# Mutations in a nanobody against peptide-methionine (R)-S-oxide reductase

Target, peptide-methionine (R)-S-oxide reductase: MKKSQFLLLFVSILSLAACAQESKQQENNYRFQKSEAEWKEQLSPLEYEVMRNEGTEKAFSGKYVNWNKEGVFICKACQNPLFDSETKFKSGTGWPSFYDVFNKGNVLLKEDQKYGWNRIEVECANCGSHLGHVFDDGPAPTGKRYCINSVALDFEEKK

Starting nanobody, numbered sequentially along the chain: EVQLVESGGGLVQPGGSLRLSCTTSTSLFSIISVGWYRQAPGKQRELVASIINGRYTNYADSMKGRFTISRDNARNTVFLEMNNLTTEDTAVYYCNADVPQRNTGYQAYWGQGTQVTVSS

A model of the two together, with the target as the first chain:
Amino acid sequence: MKKSQFLLLFVSILSLAACAQESKQQENNYRFQKSEAEWKEQLSPLEYEVMRNEGTEKAFSGKYVNWNKEGVFICKACQNPLFDSETKFKSGTGWPSFYDVFNKGNVLLKEDQKYGWNRIEVECANCGSHLGHVFDDGPAPTGKRYCINSVALDFEEKK
Amino acid sequence: EVQLVESGGGLVQPGGSLRLSCTTSTSLFSIISVGWYRQAPGKQRELVASIINGRYTNYADSMKGRFTISRDNARNTVFLEMNNLTTEDTAVYYCNADVPQRNTGYQAYWGQGTQVTVSS
Repeated sequence: MKKSQFLLLFVSILSLAACAQESKQQENNYRFQKSEAEWKEQLSPLEYEVMRNEGTEKAFSGKYVNWNKEGVFICKACQNPLFDSETKFKSGTGWPSFYDVFNKGNVLLKEDQKYGWNRIEVECANCGSHLGHVFDDGPAPTGKRYCINSVALDFEEKK
Repeated sequence: EVQLVESGGGLVQPGGSLRLSCTTSTSLFSIISVGWYRQAPGKQRELVASIINGRYTNYADSMKGRFTISRDNARNTVFLEMNNLTTEDTAVYYCNADVPQRNTGYQAYWGQGTQVTVSS
């Protein structure tokens, strides 16, 4: 009977909704939200792989590795300001590096144990997109190195 | 330390094909990404193709359809199959691996390169 099959699907949908509600509740800490299908339409395949699937672009492949213009690096996905160019430095790693964030509330720091190590992931606080990692081998004044994927960034040049 | 050894370069006529190989001294499962770069005389090194996150293949726009990157995990080997070569493909081709590091992020390792020369 179609109604009985619909009822079973409805119960399954409620179970999925509970799991999706839990995931949405974790993601609802973000001010800027889209479905993953909507993100796939907005972002290029590489941007999606890095920003939504926690990928890392190849070393030395990114637009901003040797970028030296003055301005603000913003989130590619939601335009949240992330890093001031004044904090950018040459790390020799093949990825853009910053010793401080634009505002502390604009990023989220999360533990990442992907390789069995305690590394610290950096996310955009506004949309939850993966940006990169932060390490303690950076220069003064902070001693921090925010190692960020170029494809996760856009740039607003200072006048 | 990770070592990368390229092979398969050589002289080829325009329209021809070559297959480059890169053998790594560590498991391909222990690296985040592998790829091929090239550097023509007087030009900057440029990305040709890569496999990132162990699965996502990425190609420079000018290489799409002509070049194919692949890997053999059992042999710790990455391949670049190059078809329909032109004189503009003449360069030294470098294998590269980005390897996770515990406290410092990722370390890029480079091979010594293999020469590809396309001439009639």

All structures and effects on binding are a model's predictions, presumably reasonable guesses, and none was measured.

## G35W + I52M + N53L + T104Q

In the starting binder, the first baseline, G35 grazed target K58 and I52 lay against target E49 and K58. Binder N53 hydrogen-bonded to E49 and touched target G55, while T104's backbone bonded to target R145. Introducing these mutations severely impaired predicted binding. No reliable pose emerged. Crowding by tryptophan or loss of the E49 bond may have contributed, but neither was isolated.

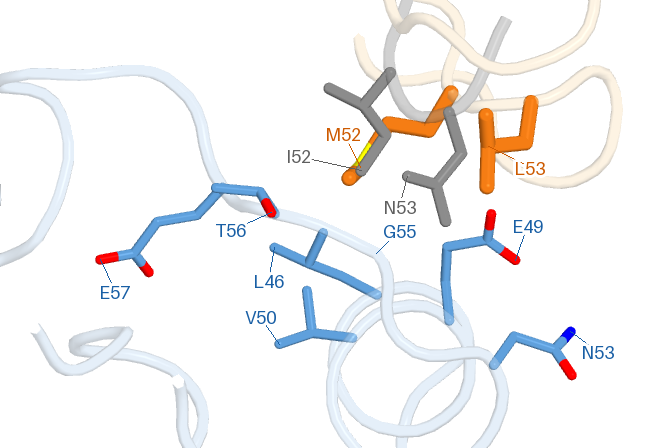
I52M and N53L near target E49, G55 and T56, with old side chains gray, new ones orange and target residues blue. In every panel, a dashed line is a polar contact in that particular model; some don't hold up in repeat predictions, and the text doesn't count them.

## I52E + A97R + R102G + T104S

Binder I52 touched target E49 and K58, A97 brushed K58, R102 rested on target W117, and T104's backbone bonded to R145. The variant was predicted to be strongly affinity-lowering. Its placement was uncertain. Glutamate beside E49 and arginine near K58 could both bring charge repulsion.

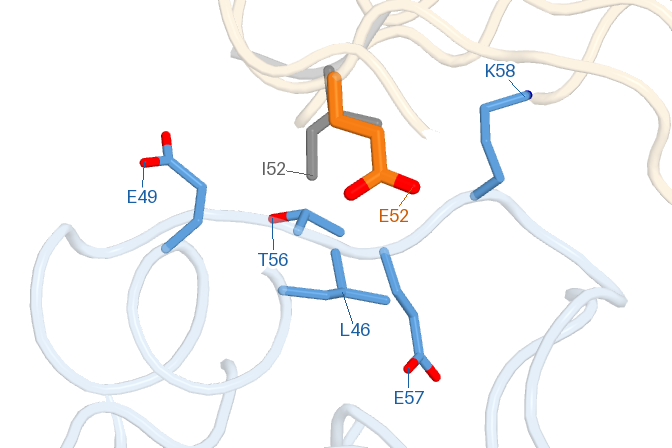
I52E, laid onto the baseline pose, near target E49 and K58.

## N58L

Binder N58, in CDR2, only skimmed target L46. N58L rendered the binder less potent in the prediction. The model could not dock it confidently, and so faint an original contact does not explain the loss.

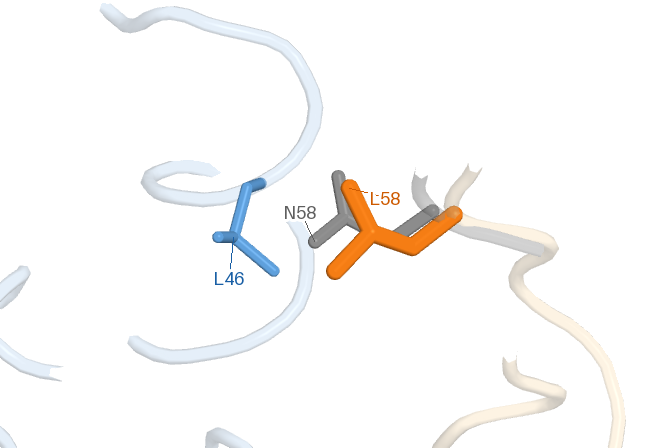
N58L beside target L46.

## T104S

Binder T104, in CDR3, bonded to target R145 through its backbone. Against the baseline, T104S roughly tied on predicted affinity and was not kept. Serine retained the bond, suggesting that threonine's methyl group mattered little. Elsewhere, binder I52 lost contact with E49 and K58.

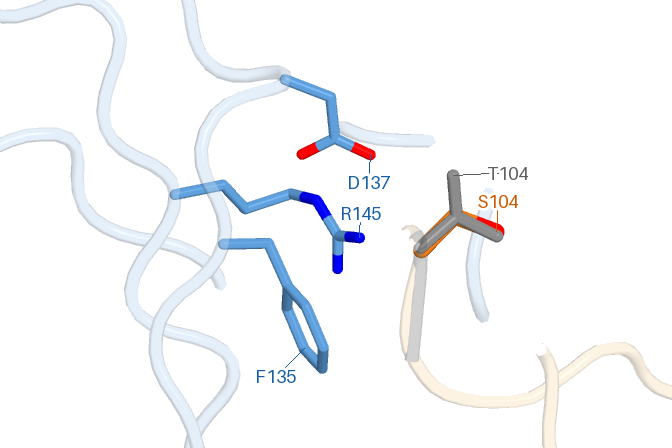
T104S near target F135, D137 and R145.

## N58V

This design returned to binder N58 and its light contact with target L46. With N58V, the modelled complex was far less stable. No trustworthy pose remained. Since both valine and leucine fared poorly, asparagine's polarity or backbone preferences may have supported the binder's local shape.

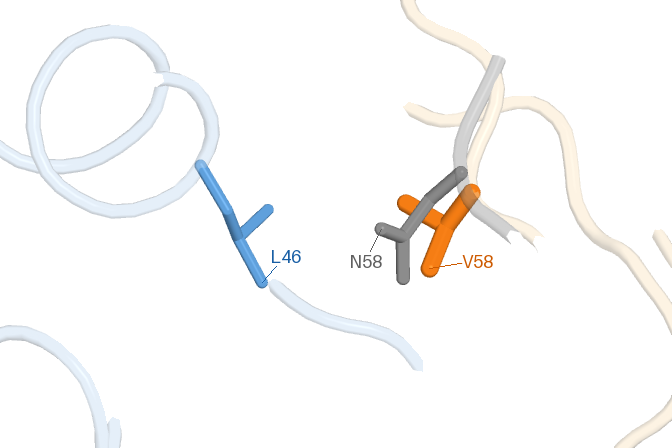
N58V beside target L46.

## Y56F

Binder Y56, in CDR2, lay against P45, L46 and E49 on a target helix and hydrogen-bonded to the L46 backbone. Y56F was predicted to enhance affinity and became the baseline. Phenylalanine gave up the bond but kept the packing, while binder L47, N58 and N96 gained contacts with target S61, L46 and K58, respectively. The largely nonpolar patch apparently suited the ring better without its hydroxyl.

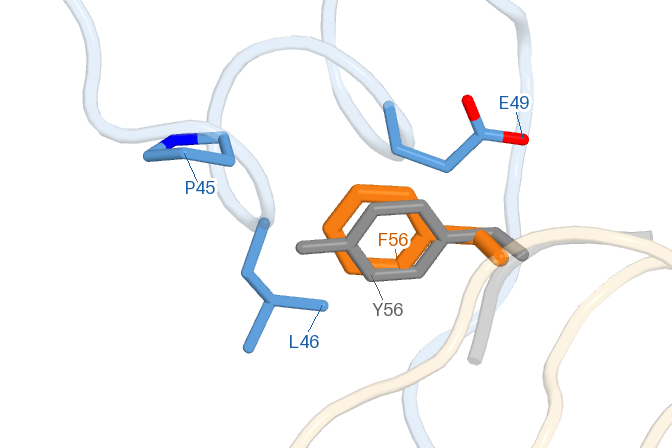
Y56F against target P45, L46 and E49.

## F56N

The binder's new F56 covered target P45, L46 and E49. Introducing F56N greatly impaired predicted binding. The complex had no dependable pose, probably because a small polar amide could not cover the proline and leucine as either aromatic ring had.

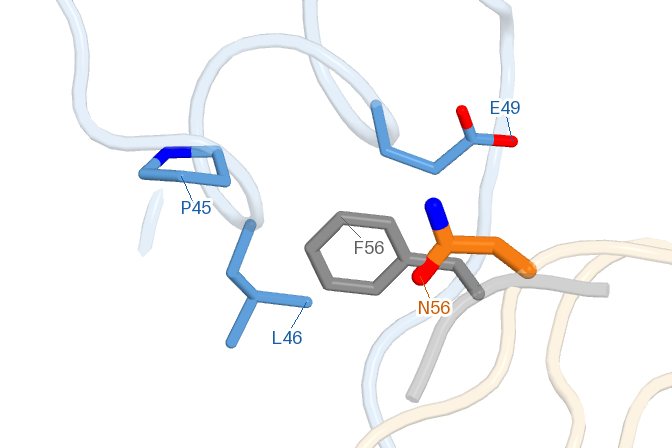
F56N near target P45, L46 and E49.

## N96T

Binder N96, at the base of CDR3, touched target K58 and hydrogen-bonded to it. N96T was predicted to be affinity-enhancing and was carried forward. Threonine preserved both interactions. Binder Y37 gained a bond to the target S61 backbone, while L47 lost contact with S61. A shorter polar side chain may have seated this region differently while still satisfying the lysine.

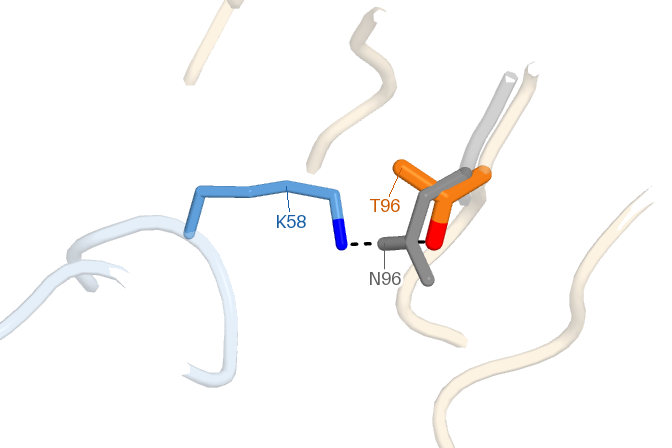
N96T beside target K58.

## F56A + T96Y + D98R + P100V

Binder F56 covered the target helix, T96 bonded to K58, and P100 rested on target Y115 and W117. Binder D98 formed a salt bridge with K58, bonded to the A59 backbone and touched target K58, A59 and W95. These mutations rendered the binder far less potent in the model. No convincing pose was found. Removing the ring and reversing the charge beside K58 were plausible causes, though their effects could not be separated.

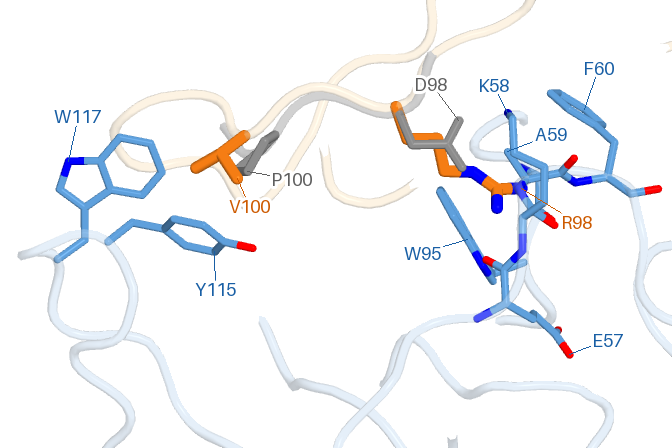
D98R and P100V, laid onto the baseline pose, near target K58, W95, Y115 and W117.

## V34T

Binder V34, in CDR1, hardly reached target K58. Against the baseline, V34T about tied on predicted affinity and was set aside. Threonine, similar in shape, stayed just as peripheral. Binder R55 regained the salt bridge to target E49 seen in the starting design, without evident benefit.

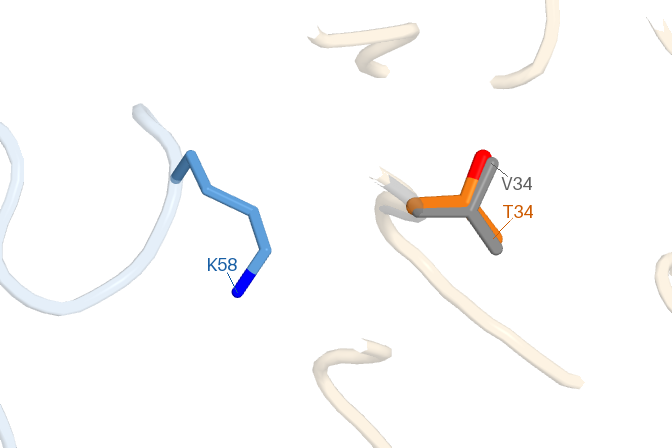
V34T near target K58.

## S33V + S50L + I52L + T104G

Binder S33 brushed target K58, S50 lay against it, I52 touched E49, and T104's backbone bonded to R145. With these mutations, the predicted complex was much less stable. Its geometry was unresolved. Larger nonpolar groups may have crowded K58, although no single mutation could be blamed.

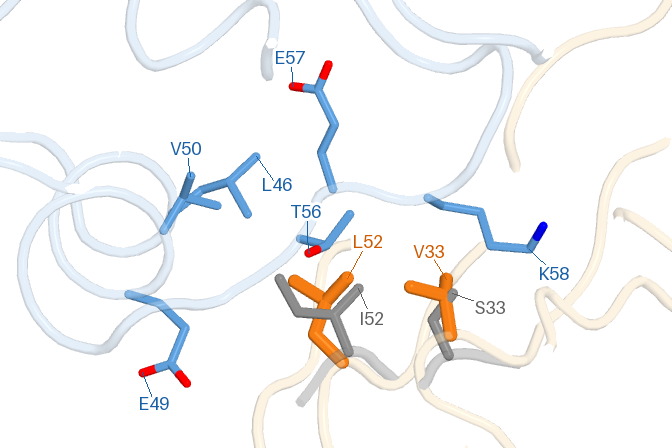
I52L and S33V, laid onto the baseline pose, near target E49 and K58.

## N53K

Binder N53, in CDR2, hydrogen-bonded to target E49 and touched G55. N53K was predicted to reduce affinity. Lysine kept the G55 contact but bonded to the backbone of the target's own N53 instead of E49, and binder I52 also lost E49. Despite its complementary charge, lysine was perhaps too long to engage that glutamate.

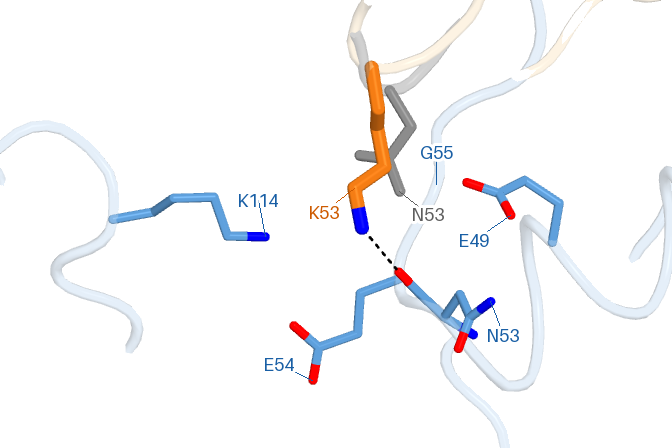
Binder N53K near target E49, N53 and G55.

## D98G

Binder D98, in CDR3, paired with target K58's charge, bonded to the A59 backbone and touched K58, A59 and W95. Introducing D98G sharply impaired predicted binding. The model no longer settled on a pose. Glycine removed the carboxylate and probably loosened the loop, consistent with aspartate serving as an anchor.

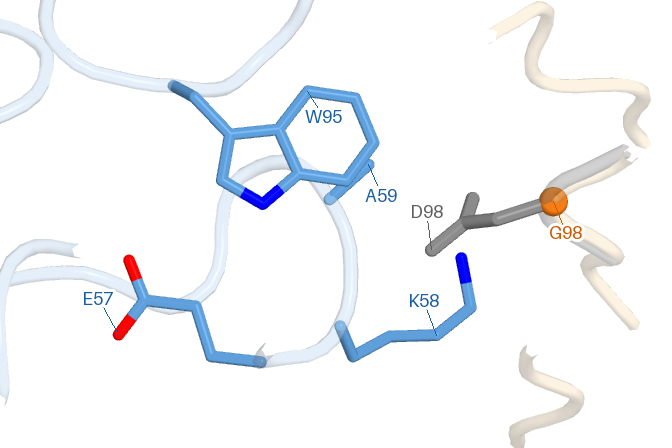
D98G, laid onto the baseline pose, near target K58, A59 and W95.

## I32H

Binder I32, in CDR1, made only glancing contact with target Y115. I32H was predicted to be roughly affinity-preserving and was not retained. Histidine touched target G55 and T56 and hydrogen-bonded to Y115 and the T56 backbone. Binder N53 gained a bond to target K114, while I52 lost E49. The new bonds may merely have offset that loss and the cost of displacing water.

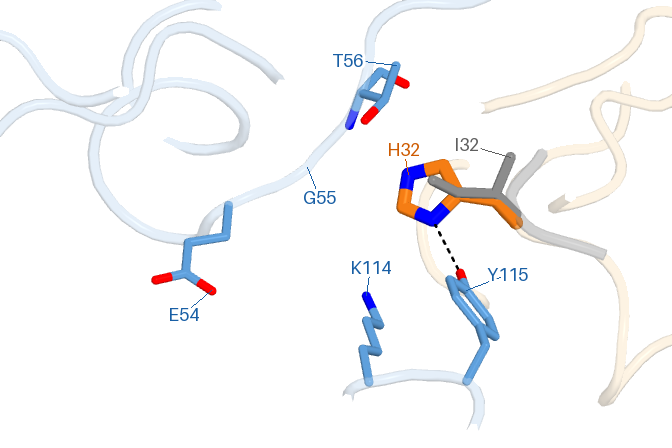
I32H near target G55, T56 and Y115.

## S33D + R55K + T96N + T104S

Binder S33 skimmed target K58, R55 had no persistent contact, T96 touched and bonded to K58, and T104's backbone bonded to R145. These mutations rendered the binder more potent in the prediction, and the design became the baseline.

Binder D33 bonded to K58 through its backbone, K55 remained unengaged, and N96 and S104 kept their predecessors' bonds. Binder L47 gained contact with K58 and S61, and I52 with K58. Meanwhile, Y37 lost its S61 bond, and D98 stopped packing against K58 and A59. Extra negative charge near K58 may have helped, but S33D was never tried alone. T104S had been neutral earlier, and T96N reversed an earlier gain, so the credit belonged to the combination.

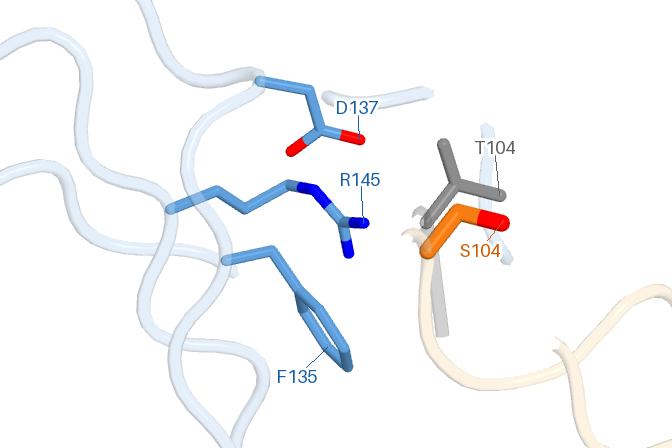
T104S near target F135, D137 and R145.

## N96L

The binder's restored N96 hydrogen-bonded to target K58. With N96L, the modelled complex was far less stable. It lacked a credible pose. Unlike asparagine and threonine, leucine has no side-chain oxygen, so it probably left the lysine's charge poorly satisfied.

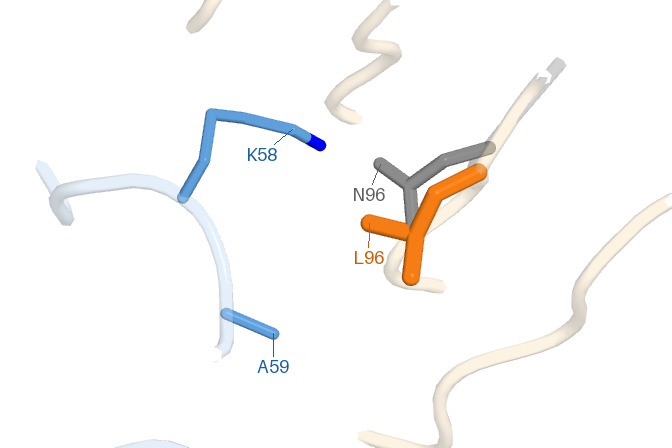
N96L, laid onto the baseline pose, near target K58 and A59.

## The best design and what the target favors

The best design carried S33D + R55K + Y56F + T104S, with position 96 back at asparagine. Its predicted binding was far better than the starting nanobody's, and its interface was confidently modelled.

Final sequence: EVQLVESGGGLVQPGGSLRLSCTTSTSLFSIIDVGWYRQAPGKQRELVASIINGKFTNYADSMKGRFTISRDNARNTVFLEMNNLTTEDTAVYYCNADVPQRNSGYQAYWGQGTQVTVSS

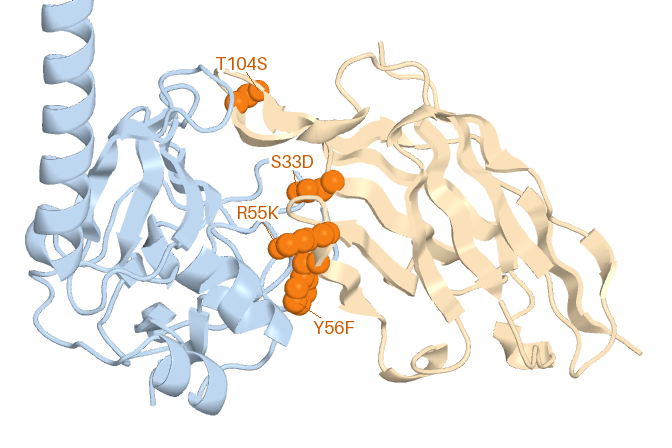
The final complex, with the target pale blue, the binder pale orange and side chains that differ from the start as orange spheres.

The predictions favored a binder built around target K58, with aspartate at binder position 98 for the salt bridge and a small polar residue, asparagine or threonine, at 96. Binder Y37, L47, S50, I52 and the D33 backbone completed those surroundings. On the target helix, they favored an aromatic ring at binder 56, preferably phenylalanine, over P45 and L46, with asparagine at binder 53 bonding to E49.

Binder P100 and R102 covered target W117, and Y106 engaged T56, W95 and Y115, though none was mutated alone. Target R145 was held by the backbone of binder 104, where serine and threonine both served.

The predictions argued against glycine at binder 98, leucine at 96, asparagine at 56, lysine at 53, and leucine or valine at 58. Extra hydrogen bonds from position 32 brought no clear gain, and every combination that put bulky or positively charged residues near target K58 fared much worse.